The starting design is a 72-residue helical minibinder, and its target is a DUF2787 family protein from Aeromonas.

Target: MTIPFIQEGLPLPVGAPLMALLSQALHQQDINLAEHQHIVFNFLNLNYHPLKGGYHPVEIQIARQEAGWQIETIRDLCYAGYHKMCGLEPELAFDFANLRFEHIYLGELEREEASDLYRLWERNFCAYHAIGAYQLTLQLDASYVSTH

Starting design: MLSQKEVLQEKLLEMGADPDEVEDVDDEDSVKEIIRRYLVFSGTIPPDADDEDEDVDRLVNRFYRKIKSMPR

Folding the sequences together gives this model.
Amino acid sequence: MTIPFIQEGLPLPVGAPLMALLSQALHQQDINLAEHQHIVFNFLNLNYHPLKGGYHPVEIQIARQEAGWQIETIRDLCYAGYHKMCGLEPELAFDFANLRFEHIYLGELEREEASDLYRLWERNFCAYHAIGAYQLTLQLDASYVSTH
Amino acid sequence: MLSQKEVLQEKLLEMGADPDEVEDVDDEDSVKEIIRRYLVFSGTIPPDADDEDEDVDRLVNRFYRKIKSMPR
């Protein structure tokens, strides 16, 4: 079935291909949208390597609102080479809830900059998904624990 | 404190350039090629993107301008 996404007022050009991708993912998992308030999609490729590259992990968060489901965040994660930190960091972060868009090497992006980046990112992400690059894990109504 | 040239060199290295590639950052086309290669490696654009793709060209130009204007 199709997720009733709220499209009015979105600050970036989120397209039908992404919305269809997310809807199909939930349908394949037999998720009952009526029972949930918050869904996190984690798209992973286990062969992603900090030196060899590969398909970056992608995290997409959606939340139920009165008029439908809102895309809250999209993050594309990478191993940051210069900073040499353990684990993954957001290379791209599109925070639709707070209207904040960031790239790890450029810092905060103006809306037009973020829109150009987003359009190409979405096109490529959907293409990678179509060739089977990702394994999907869902988190349903996950609690957020405050950090110290 | 880094000069603007040194800031650009440092960012290109973070994006995966070899040290030899960043010796001449005054060549706009050479810098844009490094940026394009990074965007392919990062998965933002496909590896077979047409050189004449206006959306890709615009994104590469935005990265170039943004990196050159970054304070440090």

The binder's first and third helices meet at the target's Y105. Its fourth helix lays hydrophobic side chains against target L106, L117 and L120, flanked by salt bridges, while the preceding loop reaches target N124. Structures and outcomes here are all computed rather than measured, with each effect drawn from a comparison of predicted interfaces. Every variant makes replacements in the best binder so far, called the parent sequence.

Q: Binder M70, in the tail, rests against target L106. Would you keep the M70→F variant or drop it?

A: Drop it; predicted binding suffers. F70 finds no lasting partner, and binder I67 also leaves target L106. In this sequence, a rigid ring may fit less easily than flexible methionine.

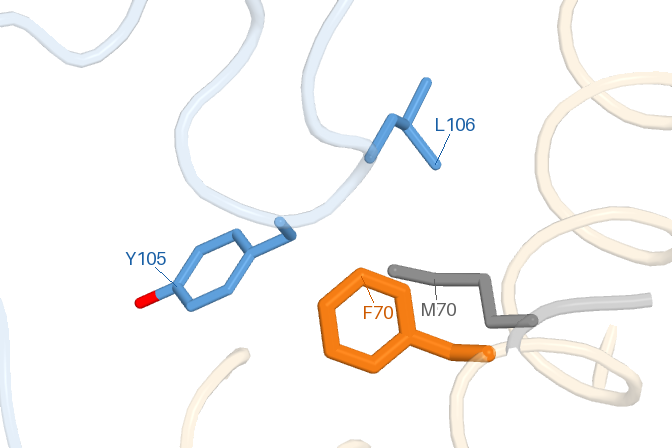
M70→F near target Y105 and L106, with the old side chain gray, the new one orange and target residues blue. The close-ups each come from a single predicted structure, whose polar contacts are dashed; only those that persist from model to model count as bonds in the text.

Q: Binder E10 has no stable contact, while E14 lies against target Y105 and shares a backbone hydrogen bond with it. Will E10→W + E14→W let the binder engage the target more strongly?

A: No, far less strongly in the prediction. The binder can no longer be placed reliably. Two bulky rings may crowd the first helix, though neither is tested alone.

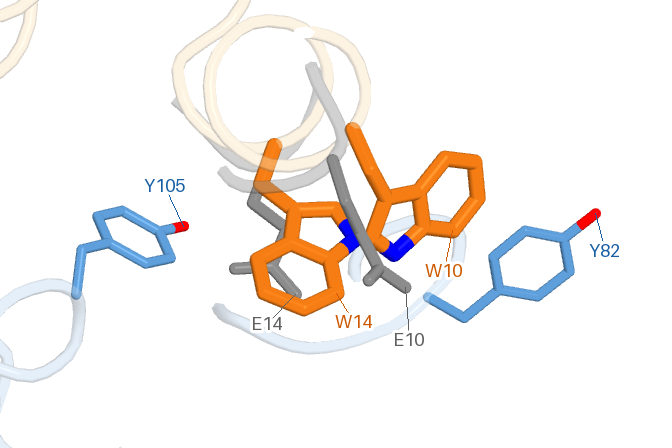
E10→W + E14→W near target Y82 and Y105.

Q: Binder E10 is free, E14 meets target Y105, and M70 meets target L106. If we make E10→R + E14→V + M70→L, do we lose affinity?

A: Yes, predicted affinity falls sharply. No dependable binding arrangement emerges, so contacts cannot tell us whether the charge reversal or the new hydrophobic shapes are responsible.

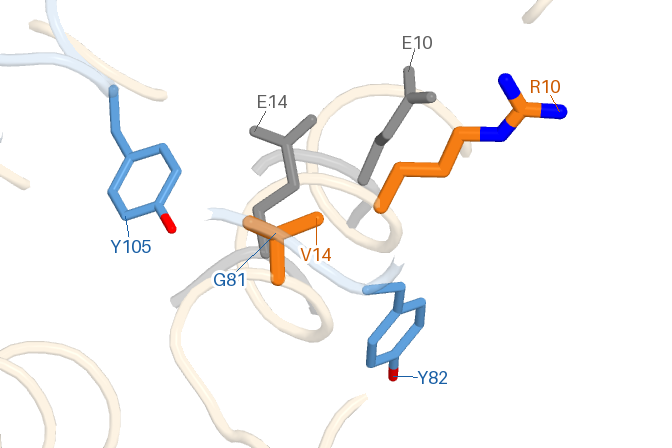
E10→R + E14→V near target G81, Y82 and Y105.

Q: Binder M15 leans on target Y105, and P46 grazes target N124. Is M15→Y + P46→N a stronger binder, a weaker binder, or no change?

A: A much weaker binder, as modelled, with an uncertain position on the target. Tyrosine could be too bulky here, or removing proline could loosen the loop.

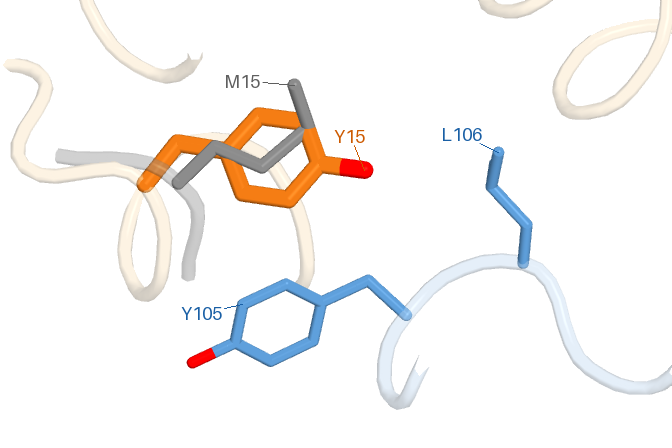
M15→Y near target Y105 and L106.

Q: Binder Y38 hydrogen-bonds to target E91 and H103, and nestles against both and against Y105. Would you keep Y38→S or drop it?

A: Drop it; computed binding suffers, and the binder's placement becomes doubtful. Serine keeps a hydroxyl, but probably lacks the reach and packing surface of the tyrosine ring.

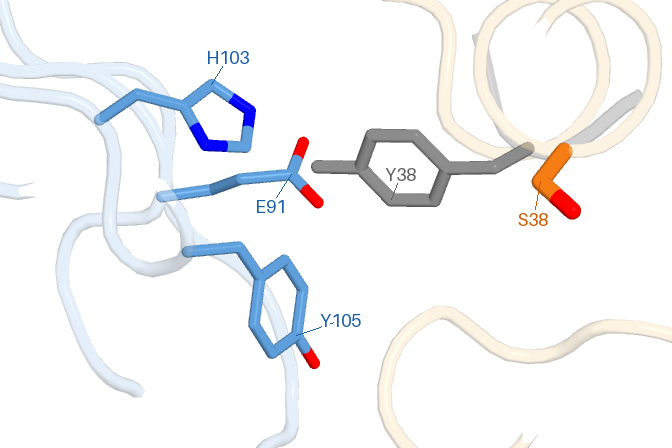
Y38→S near target E91, H103 and Y105.

Q: Binder G43 makes a backbone hydrogen bond to target N124, D55 pairs with target R119 and touches L120, and I67 meets target L106. Will G43→A + D55→E + I67→V strengthen the interaction?

A: No, it is predicted to be far weaker. Each replacement adds or removes just one carbon, yet together they leave no trustworthy model of the complex. The cause remains unresolved.

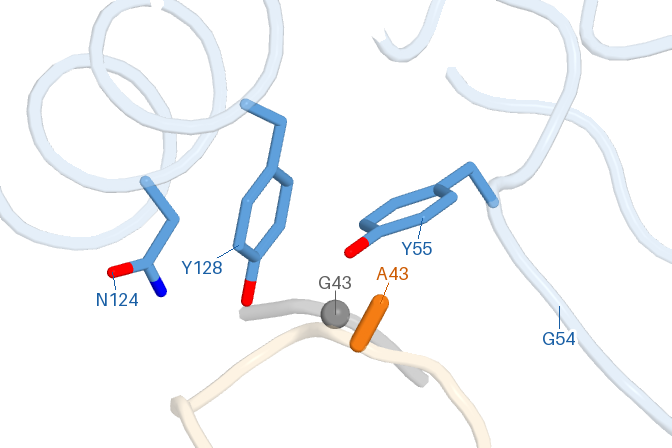
G43→A near target G54, Y55, N124 and Y128.

Q: Binder M15 sits in the first helix, against target Y105. If we make M15→V, do we lose affinity?

A: Yes, modelled affinity falls. V15 still touches Y105, but the binder shifts: its E14, F41 and R62 lose packing, and its D55 approaches the like-charged target D116. Shorter, branched valine may force the binder to settle differently.

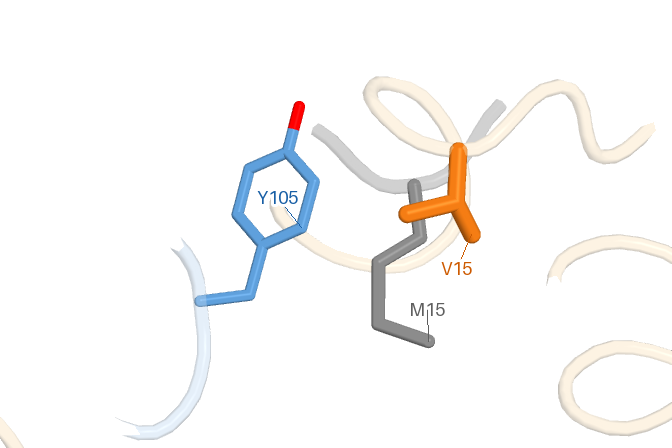
M15→V near target Y105.

Q: Binder G43 bonds through its backbone to target N124. Binder R62 lies along target E112, E113 and D116, forming a salt bridge with the last. Which bin takes G43→W + R62→K: stronger, weaker, or no change?

A: Weaker, by prediction. W43 adds packing against target G54, Y55 and Y128, plus a backbone hydrogen bond to Y128. However, K62 retains only target D116, and binder I45 leaves target L120. The new contacts apparently fail to repay the disturbance.

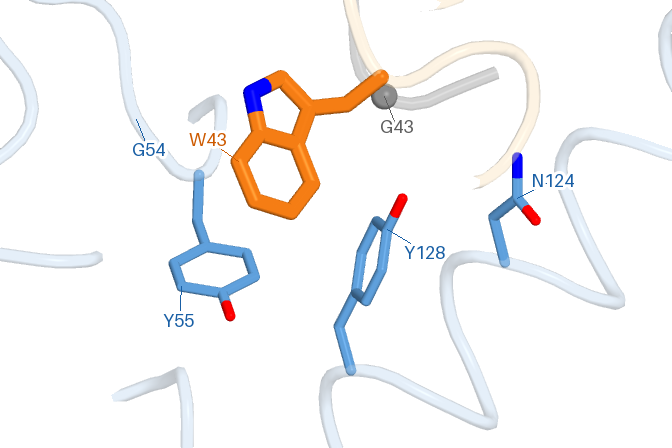
G43→W near target G54, Y55, N124 and Y128.

Q: Binder E14 holds target Y105 through packing and a backbone hydrogen bond. Would you keep E14→Y or drop it?

A: Drop it; predicted binding suffers badly, and the binder has no clear resting place. With the earlier tryptophan and valine variants, this suggests that the position prefers glutamate's charge or flexibility.

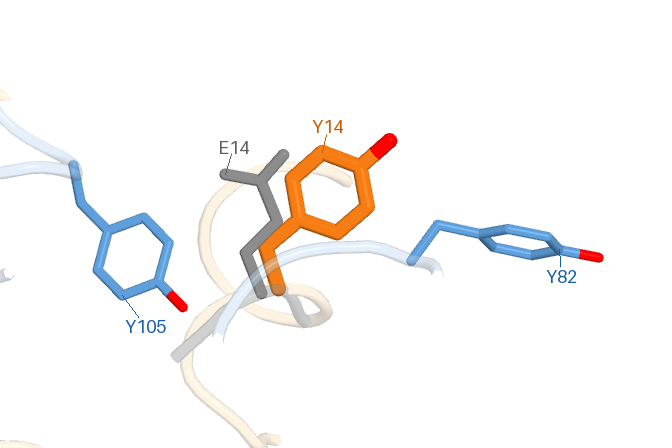
E14→Y near target Y82 and Y105.

Q: Binder F41 touches target G53, and binder V56 touches target L120. Will F41→V + V56→M let the binder engage more strongly?

A: No, less strongly in the model. Neither new side chain keeps a stable contact, and binder R62 loses packing against target D116, although binder T44 gains contacts with target L117 and W121. The cost cannot be assigned to either replacement alone.

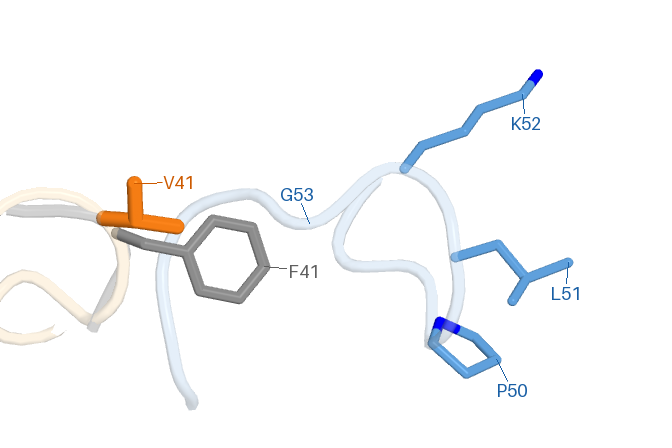
F41→V near target P50, L51, K52 and G53.

Q: Binder E10 has no regular partner, while T44 skims target L92, L117, L120, W121 and N124. If we make E10→A + T44→L, do we lose affinity?

A: No, predicted affinity is roughly kept, and the parent sequence stays. A10 remains free, while L44 settles against target L92, L117 and W121 and makes a backbone hydrogen bond to N124. Polar contacts appear elsewhere too, so contacts alone do not explain the flat result.

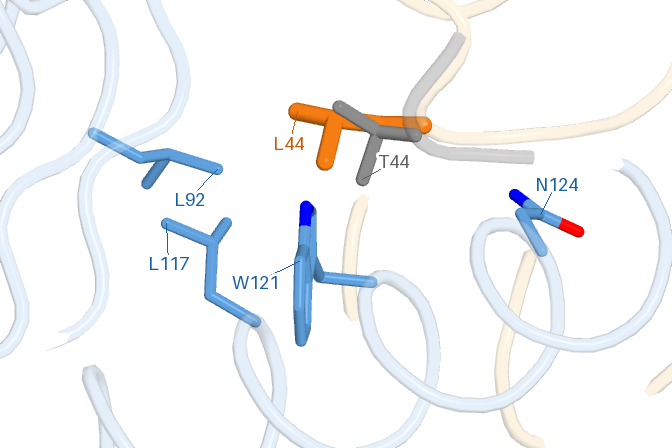
T44→L near target L92, L117, W121 and N124.

Q: Binder R62 contacts target E112, E113 and D116. Binder K66 pairs with target E113, bonds to the E108 backbone and, like binder M70, touches target L106. How would you sort R62→M + K66→R + M70→F: stronger, weaker, or no change?

A: A stronger predicted binder, and the new parent sequence. M62 trades a salt bridge for packing against target L106 and E113. R66 keeps lysine's contacts and adds a hydrogen bond to the target's L106 backbone, while F70 only brushes L106. Since M70→F alone was unfavorable, the gain plausibly comes from the other replacements or from the combination.

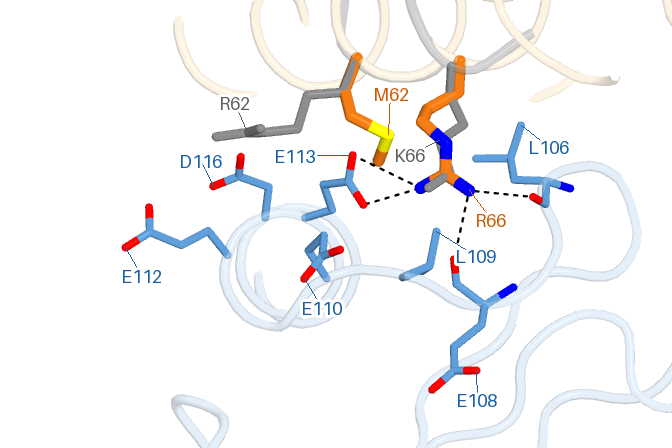
R62→M + K66→R near target L106, E108, E113 and D116.

Q: Binder F63, on the fourth helix, presses against target H103 and L106. Would you keep F63→H or drop it?

A: Drop it; computed binding suffers greatly. H63 retains target L106 but loses H103, and binder I45 and R66 lose packing against target L120 and E113, respectively. A smaller, more polar ring probably suits this patch poorly.

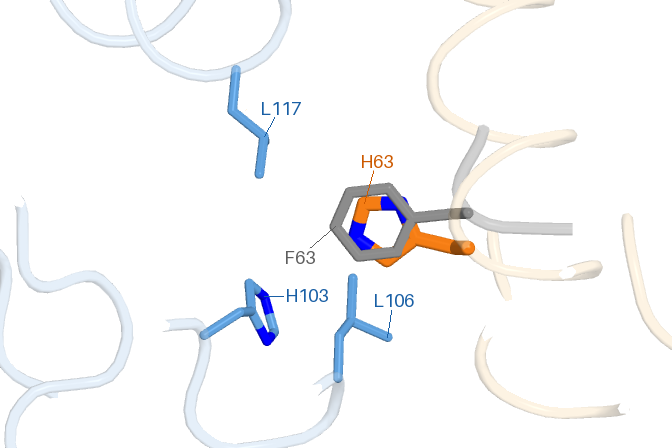
F63→H near target H103, L106 and L117.

Q: Binder F63 meets target H103 and L106, R66 holds target E113 and the L106 and E108 backbones, and F70 grazes target L106. Will F63→L + R66→K + F70→Y tighten the interaction?

A: No, it is expected to be far weaker. Y70 rests on target L106, but L63 hardly reaches that residue and loses target H103. K66 gives up the L106 backbone bond, and binder M62 leaves L106 too. Losing phenylalanine at 63 is a plausible contributor, given the previous variant.

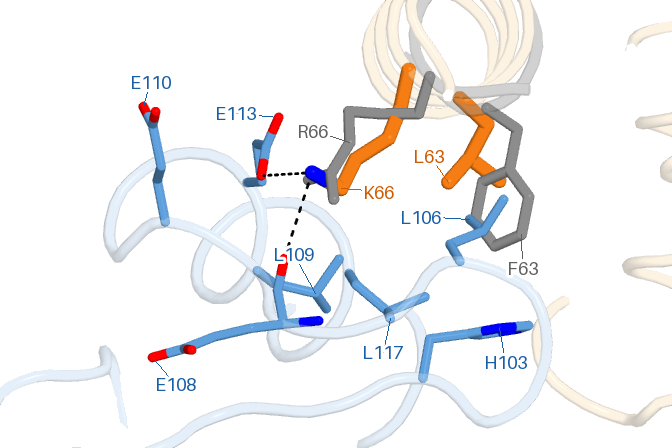
F63→L + R66→K near target H103, L106, E108 and E113.

Q: Binder Y38 bonds to target E91 and H103 beside Y105, and binder S42 makes a backbone hydrogen bond to target H56. If we make Y38→H + S42→R, do we lose affinity?

A: Yes, predicted affinity drops steeply. R42 forms a salt bridge with target E91 and touches C78, but H38 holds nothing consistently, and binder E14 lets go of target Y105. The new charge pair seems a poor substitute for the tyrosine's network.

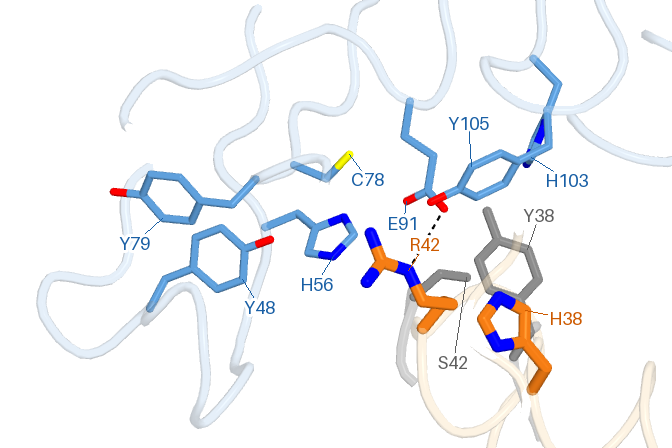
Y38→H + S42→R near target H56, C78, E91, H103 and Y105.

Q: Binder T44 lightly brushes target L117, L120, W121 and N124. Where does T44→V belong: stronger binder, weaker binder, or no change?

A: Stronger, as modelled, so it becomes the parent sequence. V44 sits against target L117, and binder L59 picks up packing against target D116. Swapping threonine's hydroxyl for a methyl probably suits this greasy patch without adding bulk. Larger leucine brought no predicted gain, though in a different sequence.

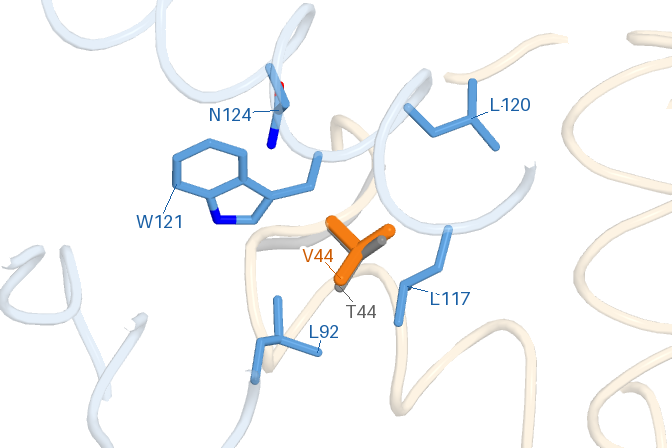
T44→V near target L92, L117, L120, W121 and N124.

Q: Binder Q4 makes no sustained contact, and F41 lies against target G53. Would you keep Q4→V + F41→D or drop it?

A: Keep it; predicted binding improves, and both replacements enter the parent sequence. V4 has no regular partner, D41 only grazes target H56, and binder F70 now rests on target L106. These contacts do little to explain the gain or show which replacement matters.

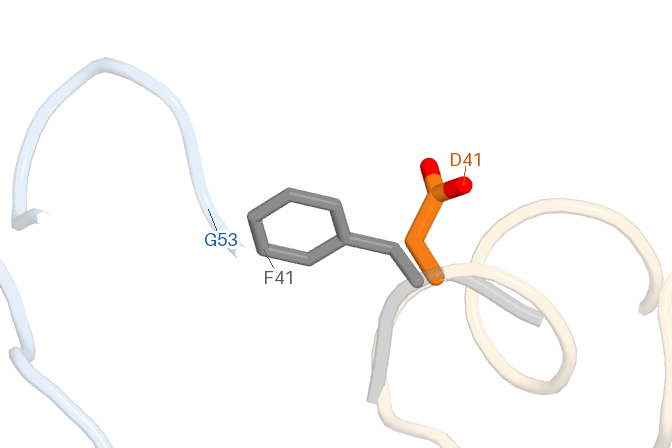
F41→D near target G53.

Q: Binder I45 leans on target L120, and P46 just reaches target N124. Will I45→V + P46→A let the binder engage more strongly?

A: No, about as strongly in the prediction, so the parent sequence stands. V45 only skims target L120 and N124, and A46 still brushes N124. This stretch of loop appears to tolerate modest trimming.

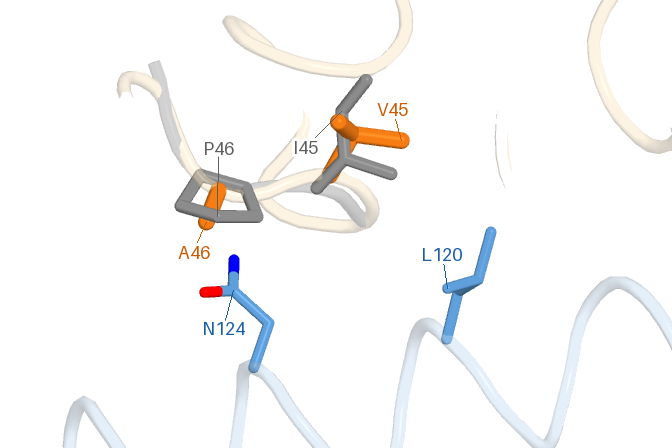
I45→V + P46→A near target L120 and N124.

The best design overall carries Q4→V + F41→D + T44→V + R62→M + K66→R + M70→F. It is predicted to bind far better than the starting design, with a confidently modelled interface.

Final design: MLSVKEVLQEKLLEMGADPDEVEDVDDEDSVKEIIRRYLVDSGVIPPDADDEDEDVDRLVNMFYRRIKSFPR

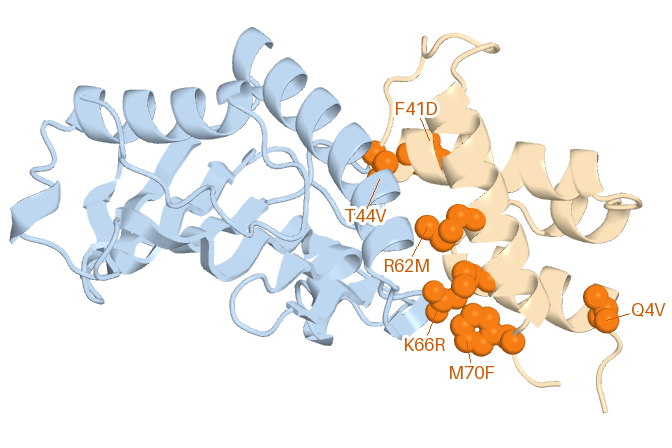
The final complex, with the target pale blue, the binder pale orange and side chains that differ from the start as orange spheres.

So what does this target want? The predictions favor aromatic anchors around its H103, Y105 and L106: tyrosine at binder position 38, whose hydroxyl can reach target E91 and H103, and phenylalanine at 63. They also favor keeping the flexible binder residues E14 and M15 beside target Y105.

Along the fourth helix, the favored combination is binder M62 and R66, with F70 in the tail. All gather around target L106, while the arginine bonds to the target's backbone and pairs with its E113. Hydrophobic binder residues V44 and L59 cover target L117, with compact valine preferred over threonine at 44. At the edges, binder D53, R58 and R65 meet opposite charges on target R123, D116 and E113, respectively.

The predictions argue against shrinking either aromatic anchor, and against putting large rings or valine at binder positions 14 and 15. Glycine is the safer choice at 43, although it was only ever replaced alongside other residues. Extra contacts alone are a poor guide, since several variants gain them with no improvement in predicted binding.